# Side-chain changes in a minibinder against a Streptomyces barstar-domain protein

An exposed β-strand offers backbone hydrogen bonds to a partner strand, but a binder must also suit the charged and nonpolar side chains around it. This was the problem posed by the target, a barstar (barnase inhibitor) domain-containing protein from Streptomyces. All structures and binding effects described here were computed rather than measured, and may be mistaken.

Target sequence: MPVSARESNLREAGGLGPRSGKCTRDGSQPSVGEATQPTPVFPHLRYGDAVHAALTASGLSPDVMDAGVRTEEQGAQRELFLTVSWLRENPDLQDPVGLDLFWSHLTGWGARIGDDVVLLDVHELATPELLVDAARHLTEHRMARDWLPPFHALWEGAGPLNTALDHFDEQGVTW

Starting 69-residue binder: MERLSADDEFELNLDDITMVYIAEYNDGGEIVERRIRIEFKDKEAAEEFKAKNRGLFSFARELFEEFLR

Co-folded model of the target and the binder:
Amino acid sequence: MPVSARESNLREAGGLGPRSGKCTRDGSQPSVGEATQPTPVFPHLRYGDAVHAALTASGLSPDVMDAGVRTEEQGAQRELFLTVSWLRENPDLQDPVGLDLFWSHLTGWGARIGDDVVLLDVHELATPELLVDAARHLTEHRMARDWLPPFHALWEGAGPLNTALDHFDEQGVTW
Amino acid sequence: MERLSADDEFELNLDDITMVYIAEYNDGGEIVERRIRIEFKDKEAAEEFKAKNRGLFSFARELFEEFLR
């Protein structure tokens, strides 16, 4: 039981790239051609799109949007991420220090301004309206005042996304 | 394209909009990260792009998938 990083007893930690559903299993009839699919699949892109759309509709268009997958620091599993960035020159910022909102399917939402980092008190699949409220607060108050979510609600696509995240986690570190 | 290991990029509108590509980072021959990154030159470009497209990452993924096929 070498995998102790994420659930402590599931998979070997230590950079093992186990396997994939490549045609080497008994994919008896359908295994042909699956090697052409771009991998990894990014199951969270619609959530990123929903967050981007809400921010833009509220006048807080980000300068950079990132979505990706990485091996988490202990190498035991893959981590899906989103990053939403307003660079220091963005006119919506009150001072010349950029703002990031970041998301991981393992750790949820957080914010970064300079060297200051805070986790946001919202569900990992929070409705984008909450992220808009957080971003507006942070552009005005930075970290001088804690952000308190005005309500709690999930994104309308949270159910299907949560199912896709479970499937993604079951694949392990295979790319 | 100035991304690490980025091999296919896409560039739809180079004039006023910068869009980027899938970047791949390797450590010892193993992939450690892949990302889609979208950058805009300014706020007007970002708002104009949204008005024309249904979803930012969904649009980028379709472009890369077609390119790789």
């Amino acid at each position: 039981m070498p995998v102790s990083a994420r659930e402590s007893n599931l998979r070997e930690a230590g950079g093992l790239g186990p396997r994939s559903g490549k045609c080497t299993r008994d994919g008896s009839q359908p295994s042909v051609g699956e090697a052409t699919q771009p991998t990894p699949v990014f199951p969270h892109l619609r959530y990123g799109d929903a967050v981007h759309a809400a921010l833009t509709a509220s006048g807080l268009s980000p300068d950079v949007m990132d979505a990706g997958v990485r091996t988490e620091e202990q190498g035991a599993q893959r981590e899906l991420f989103l990053t939403v960035s307003w660079l220091r020159e963005n006119p919506d910022l009150q001072d010349p220090v950029g703002l990031d909102l970041f998301w991981s399917h393992l750790t949820g939402w957080g914010a970064r301004i300079g060297d200051d980092v805070v986790l946001l008190d919202v569900h990992e699949l929070a409705t984008p309206e909450l992220l808009v409220d957080a971003a507006r607060h942070l552009t005005e108050h930075r970290m001088a005042r804690d952000w308190l979510p005005p309500f709690h609600a999930l994104w309308e696509g949270a159910g299907p996304l949560n199912t896709a995240l479970d499937h993604f986690d079951e694949q392990g570190v295979t790319w | 394209m100035e991304r690490l290991s980025a091999d296919d990029e896409f560039e739809l509108n180079l004039d006023d909009i910068t869009m980027v590509y899938i970047a791949e980072y390797n450590d010892g021959g193993e992939i450690v990260e892949r990302r889609i990154r979208i950058e805009f030159k300014d706020k007007e470009a970002a708002e104009e792009f949204k008005a024309k497209n249904r979803g930012l990452f969904s649009f980028a993924r379709e472009l890369f998938e077609e390119f790789l096929r």

In the starting model, the binder's third strand paired with target residues D63 to T71, while its second helix lay against target L45, D49 and H52. Each mutant was made from the template, the best binder so far, and compared with it.

## R35A

R35A was predicted to diminish binding. On the binder's pairing strand, R35 had formed a salt bridge with target D66 and rested against target F81. Alanine only grazed the target, and the binder docked differently, suggesting that arginine's charge and reach helped to position it.

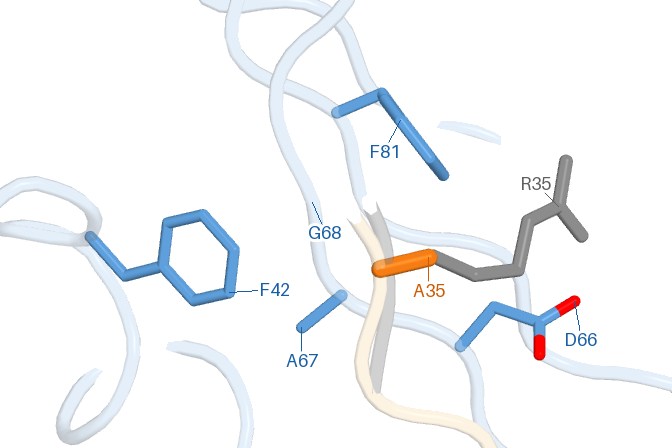
R35A beside target F42, D66 and F81, with the old side chain gray, the new one orange and target residues blue. These views use one predicted model apiece and draw its polar contacts as dashes; the description keeps to bonds found in a majority of the models.

## E47N and F57H

The mutant carrying E47N and F57H came out behind in the prediction. Binder F57, in the second helix, had nestled among target L45, G48, M65, D66 and A67, whereas E47, in the first, had made only glancing contact. Neither replacement kept a steady contact in the altered pose. Polar histidine probably suited that largely nonpolar patch poorly, although the changes were not separated.

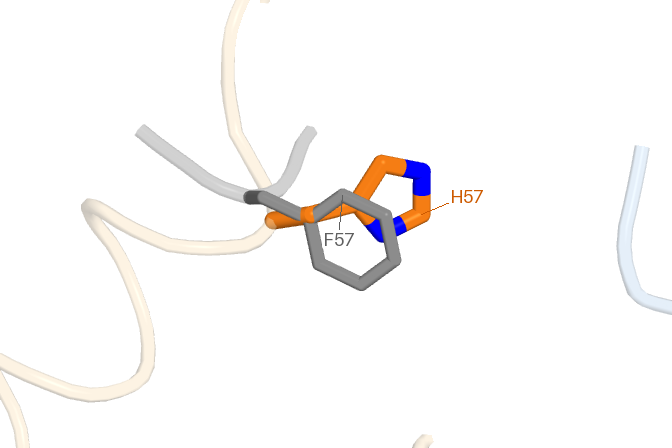
F57H, with the old binder superimposed on the new pose and no target residue near enough to draw.

## E65W

Predicted binding was weaker with E65W. The binder sat differently, yet neither side chain at this second-helix position steadily touched the target, so the contacts did not explain the loss.

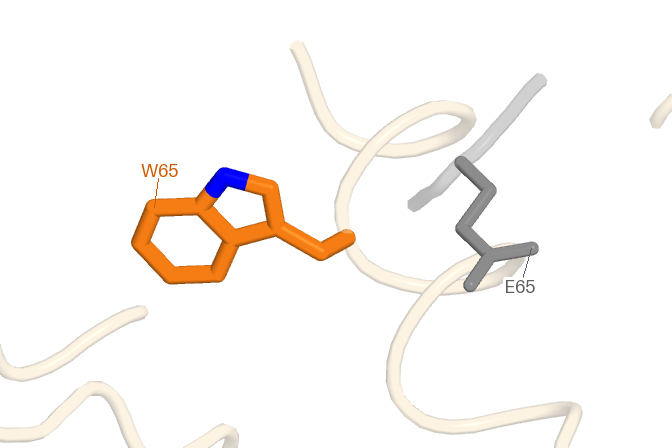
E65W, with the old binder overlaid on the new pose and no target residue within drawing range.

## R34F, K43Y and F57W

Together, R34F, K43Y and F57W came out far behind in the prediction, and the binder could not be placed reliably. Binder R34 had lain against target F42 and W175, and K43, in the binder's first helix, had formed a salt bridge with target D92. Tyrosine removed that positive charge, and tryptophan may have crowded the site of binder F57, but no single change could be blamed.

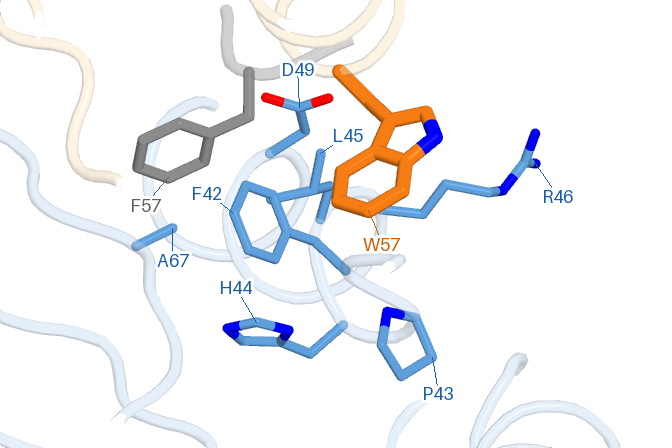
F57W superimposed on the template's pose, near target F42, L45, D49 and A67.

## I36P, L56Y and E65D

Combining I36P, L56Y and E65D was predicted to diminish binding greatly, leaving no dependable model of the complex. Binder I36 had paired with the backbone of target A67, L56 had touched target H52 and M65, and E65 had lacked steady contact. Proline has no amide hydrogen and may have disrupted the strand, though its effect was not isolated.

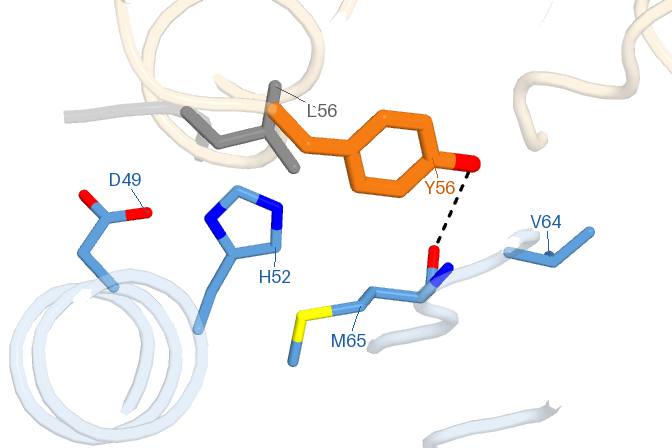
L56Y with target D49, H52, V64 and M65.

## R34S and R35W

With R34S and R35W, predicted binding was much weaker, and the binder's placement became uncertain. Serine was probably too short to replace the packing of binder R34 against target F42, while tryptophan could not form a salt bridge with target D66. Either loss could have contributed.

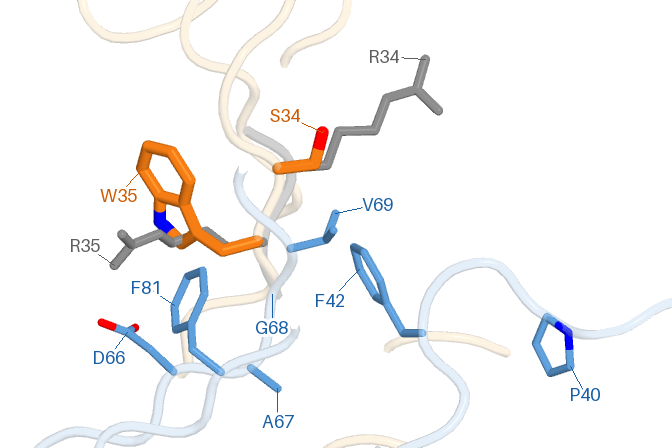
R34S and R35W with target P40, F42, D66, V69 and F81.

## L56Y

L56Y alone came out far behind in the prediction, with no trustworthy docking. In the second helix, binder L56 had leaned on target H52 and M65 while its backbone hydrogen-bonded to target D49. A rigid phenol ring was probably too bulky there. This change could by itself have accounted for the earlier triple mutant that contained it.

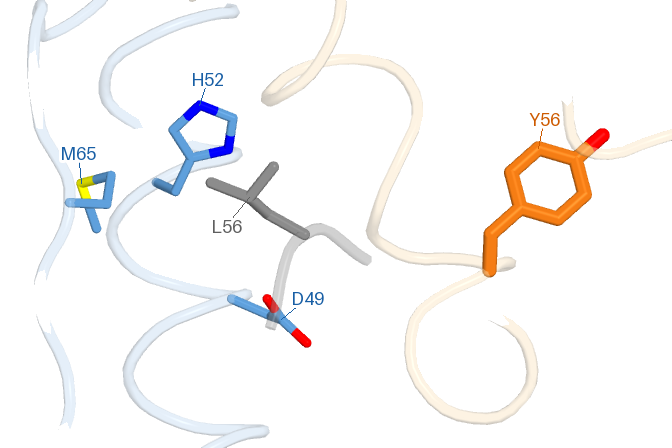
L56Y superimposed on the template's pose, beside target D49, H52 and M65.

## R34F, E47Q and F57M

Predicted binding was far weaker with R34F, E47Q and F57M, and no reliable complex emerged. Flexible methionine may have filled the site of binder F57 less well, while binder E47 had little contact to lose. R34F, on the pairing strand beside target F42, had now appeared in two large predicted losses, but never alone.

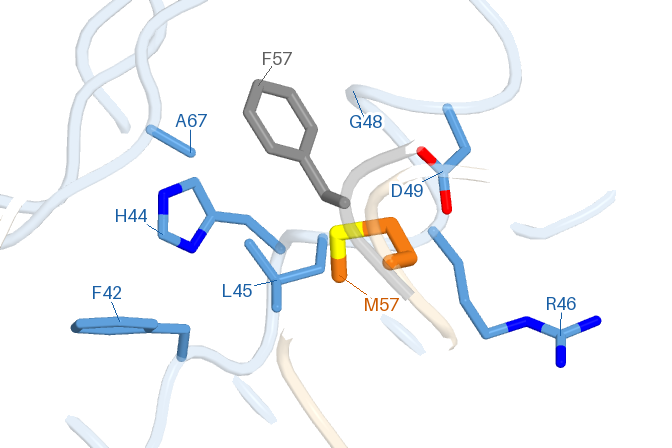
F57M superimposed on the template's pose, near target L45, G48, D49 and A67.

## G55N

G55N was predicted to boost binding and entered the template. In the loop before the binder's second helix, both glycine and asparagine merely brushed target D49. The pose shifted, however: binder I38 packed against target M65, and binder K50 reached target S61 and the P62 backbone. Binder L56 lost its packing, and K43 its hydrogen bond to target G59. Replacing flexible glycine may have steadied the loop.

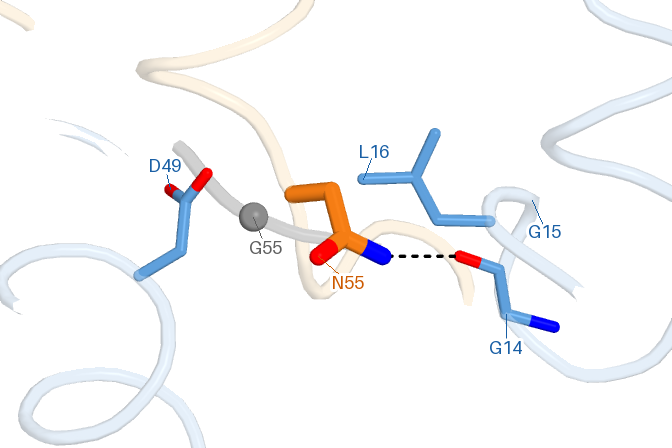
G55N near target G14, L16 and D49, with the old binder overlaid on the new pose.

## R34E and A46Q

R34E with A46Q came out ahead in the prediction, and both were carried forward. Binder A46, in the first helix, had made no lasting contact. Glutamine hydrogen-bonded to target H52, T56 and the P62 backbone, and lay against S61 and P62. Its amide, both donor and acceptor, seemed well matched to this polar patch, although credit could not be divided between the changes.

Binder E34 kept the backbone pairing with target V69 and the contact with F42, exchanging W175 for P40. Elsewhere, binder N55 and L56 settled against target D49 and H52, while binder I31 left target W175 and I38 lost its packing against target M65.

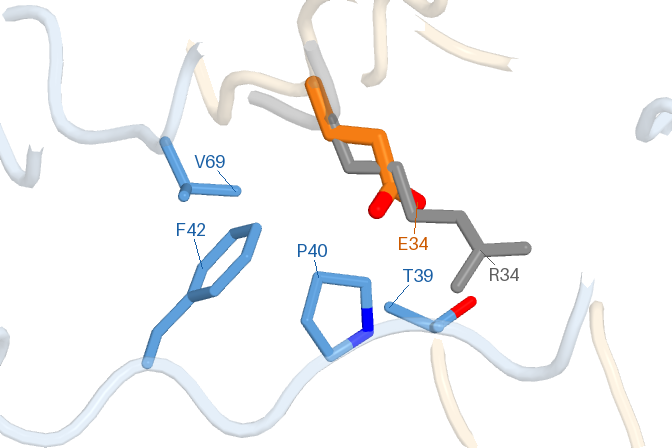
R34E near target P40, F42 and V69, with the old binder overlaid on the new pose.

## D7T, E9I and L56V

Predicted binding was stronger with D7T, E9I and L56V, and all three joined the template. Positions 7 and 9, in the binder's first strand, made no steady contact before or after. Valine preserved leucine's backbone hydrogen bond to target D49 and its contact with target H52. In the shifted pose, binder E33 gained a salt bridge with target R70, a possible benefit that could not be traced to any one change.

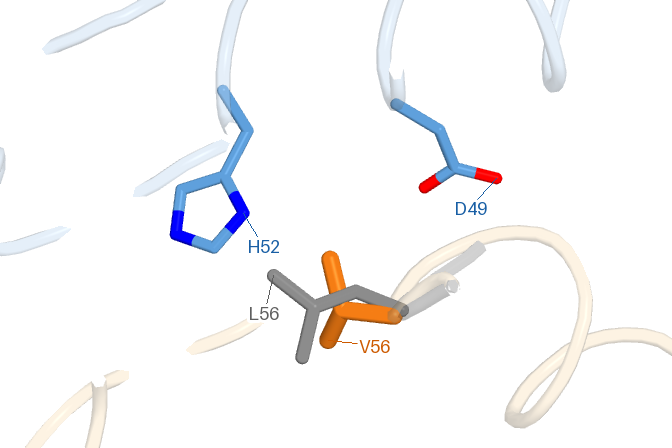
L56V beside target D49 and H52, with the old binder superimposed on the new pose.

## F57L

F57L came out about level in the prediction and was not retained. Leucine kept all of phenylalanine's target partners except D66, suggesting that this patch did not require an aromatic ring. Binder I38 regained its packing against target M65, while binder E33 lost its salt bridge.

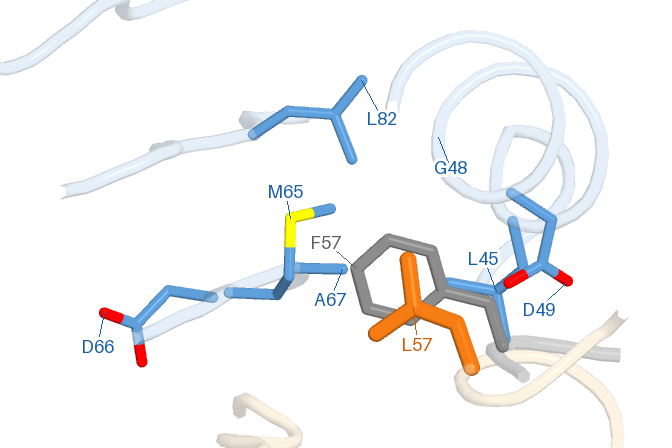
F57L among target L45, G48, D49, M65, D66 and A67.

## E2N

E2N left predicted binding essentially unchanged, and the template stood. Neither side chain, in the binder's N-terminal loop, steadily touched the target.

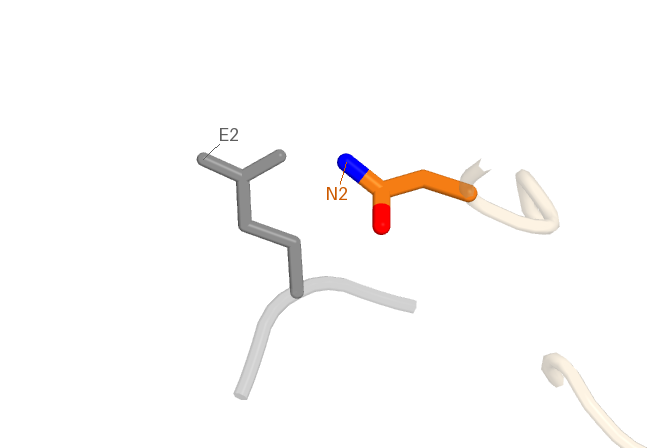
E2N, with the old binder overlaid on the new pose and no target residue near enough to draw.

## N55L

With N55L, predicted binding was about the same, so the template kept asparagine. Leucine still rested against target D49 and also reached target R46. This tolerance suggested that the earlier gain owed more to removing glycine than to adding an amide.

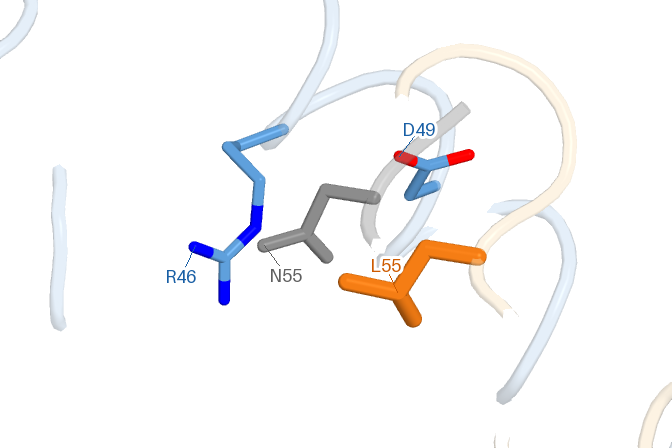
N55L beside target R46 and D49.

## R3V, D8Q and Y21E

R3V, D8Q and Y21E together were predicted to diminish binding greatly and were discarded. Binder position 3 stayed clear of the interface, and binder Q8 newly grazed target L10. Replacing Y21, in the binder's second strand, removed a faint contact with target P40, and binder E33 lost its salt bridge. These modest differences did not explain so large a loss.

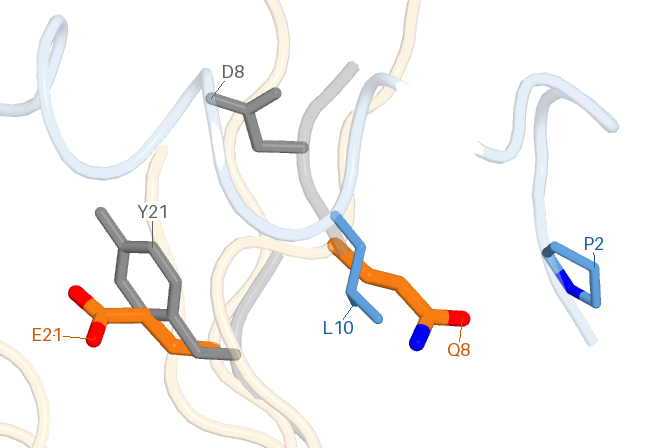
D8Q and Y21E with target P2 and L10, the old binder superimposed on the new pose.

## The binder with D7T, E9I, R34E, A46Q, G55N and L56V

The best binder carried these six changes. It came out far ahead of the start in the prediction, with a confidently modelled interface.

Final binder: MERLSATDIFELNLDDITMVYIAEYNDGGEIVEERIRIEFKDKEAQEEFKAKNRNVFSFARELFEEFLR

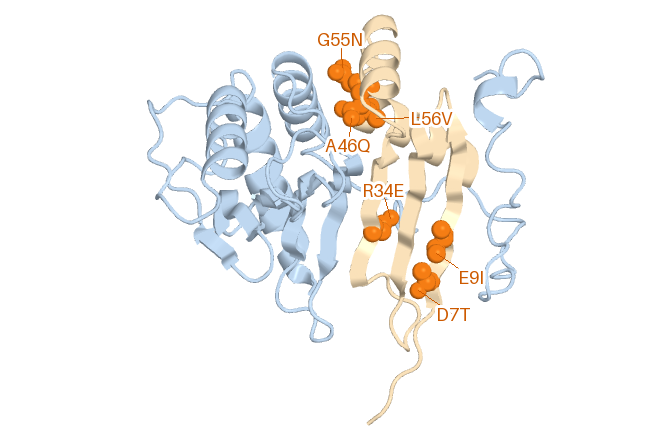
The final complex, with the target pale blue, the binder pale orange and the changed side chains as orange spheres.

The predictions favored a binder strand, residues 32 to 40, paired with target D63 to T71. Along it, binder R35 and R37 matched the charge of target D66, binder E33 matched target R70, and binder E34 and I36 lay against target F42. In the binder's first helix, the preferred design had a lysine at 43 for target D92 and a hydrogen-bonding glutamine at 46 for target H52, T56 and P62.

Around the binder's second helix, the predictions favored asparagine or leucine over glycine at 55, a compact aliphatic residue at 56, and phenylalanine or leucine at 57, with S58 and the neighbouring backbone hydrogen-bonding to target D49. They disfavored alanine at 35, tyrosine at 56 and tryptophan at 65. On the weaker evidence of combined changes, they also argued against proline in the pairing strand, phenylalanine at 34 and histidine at 57.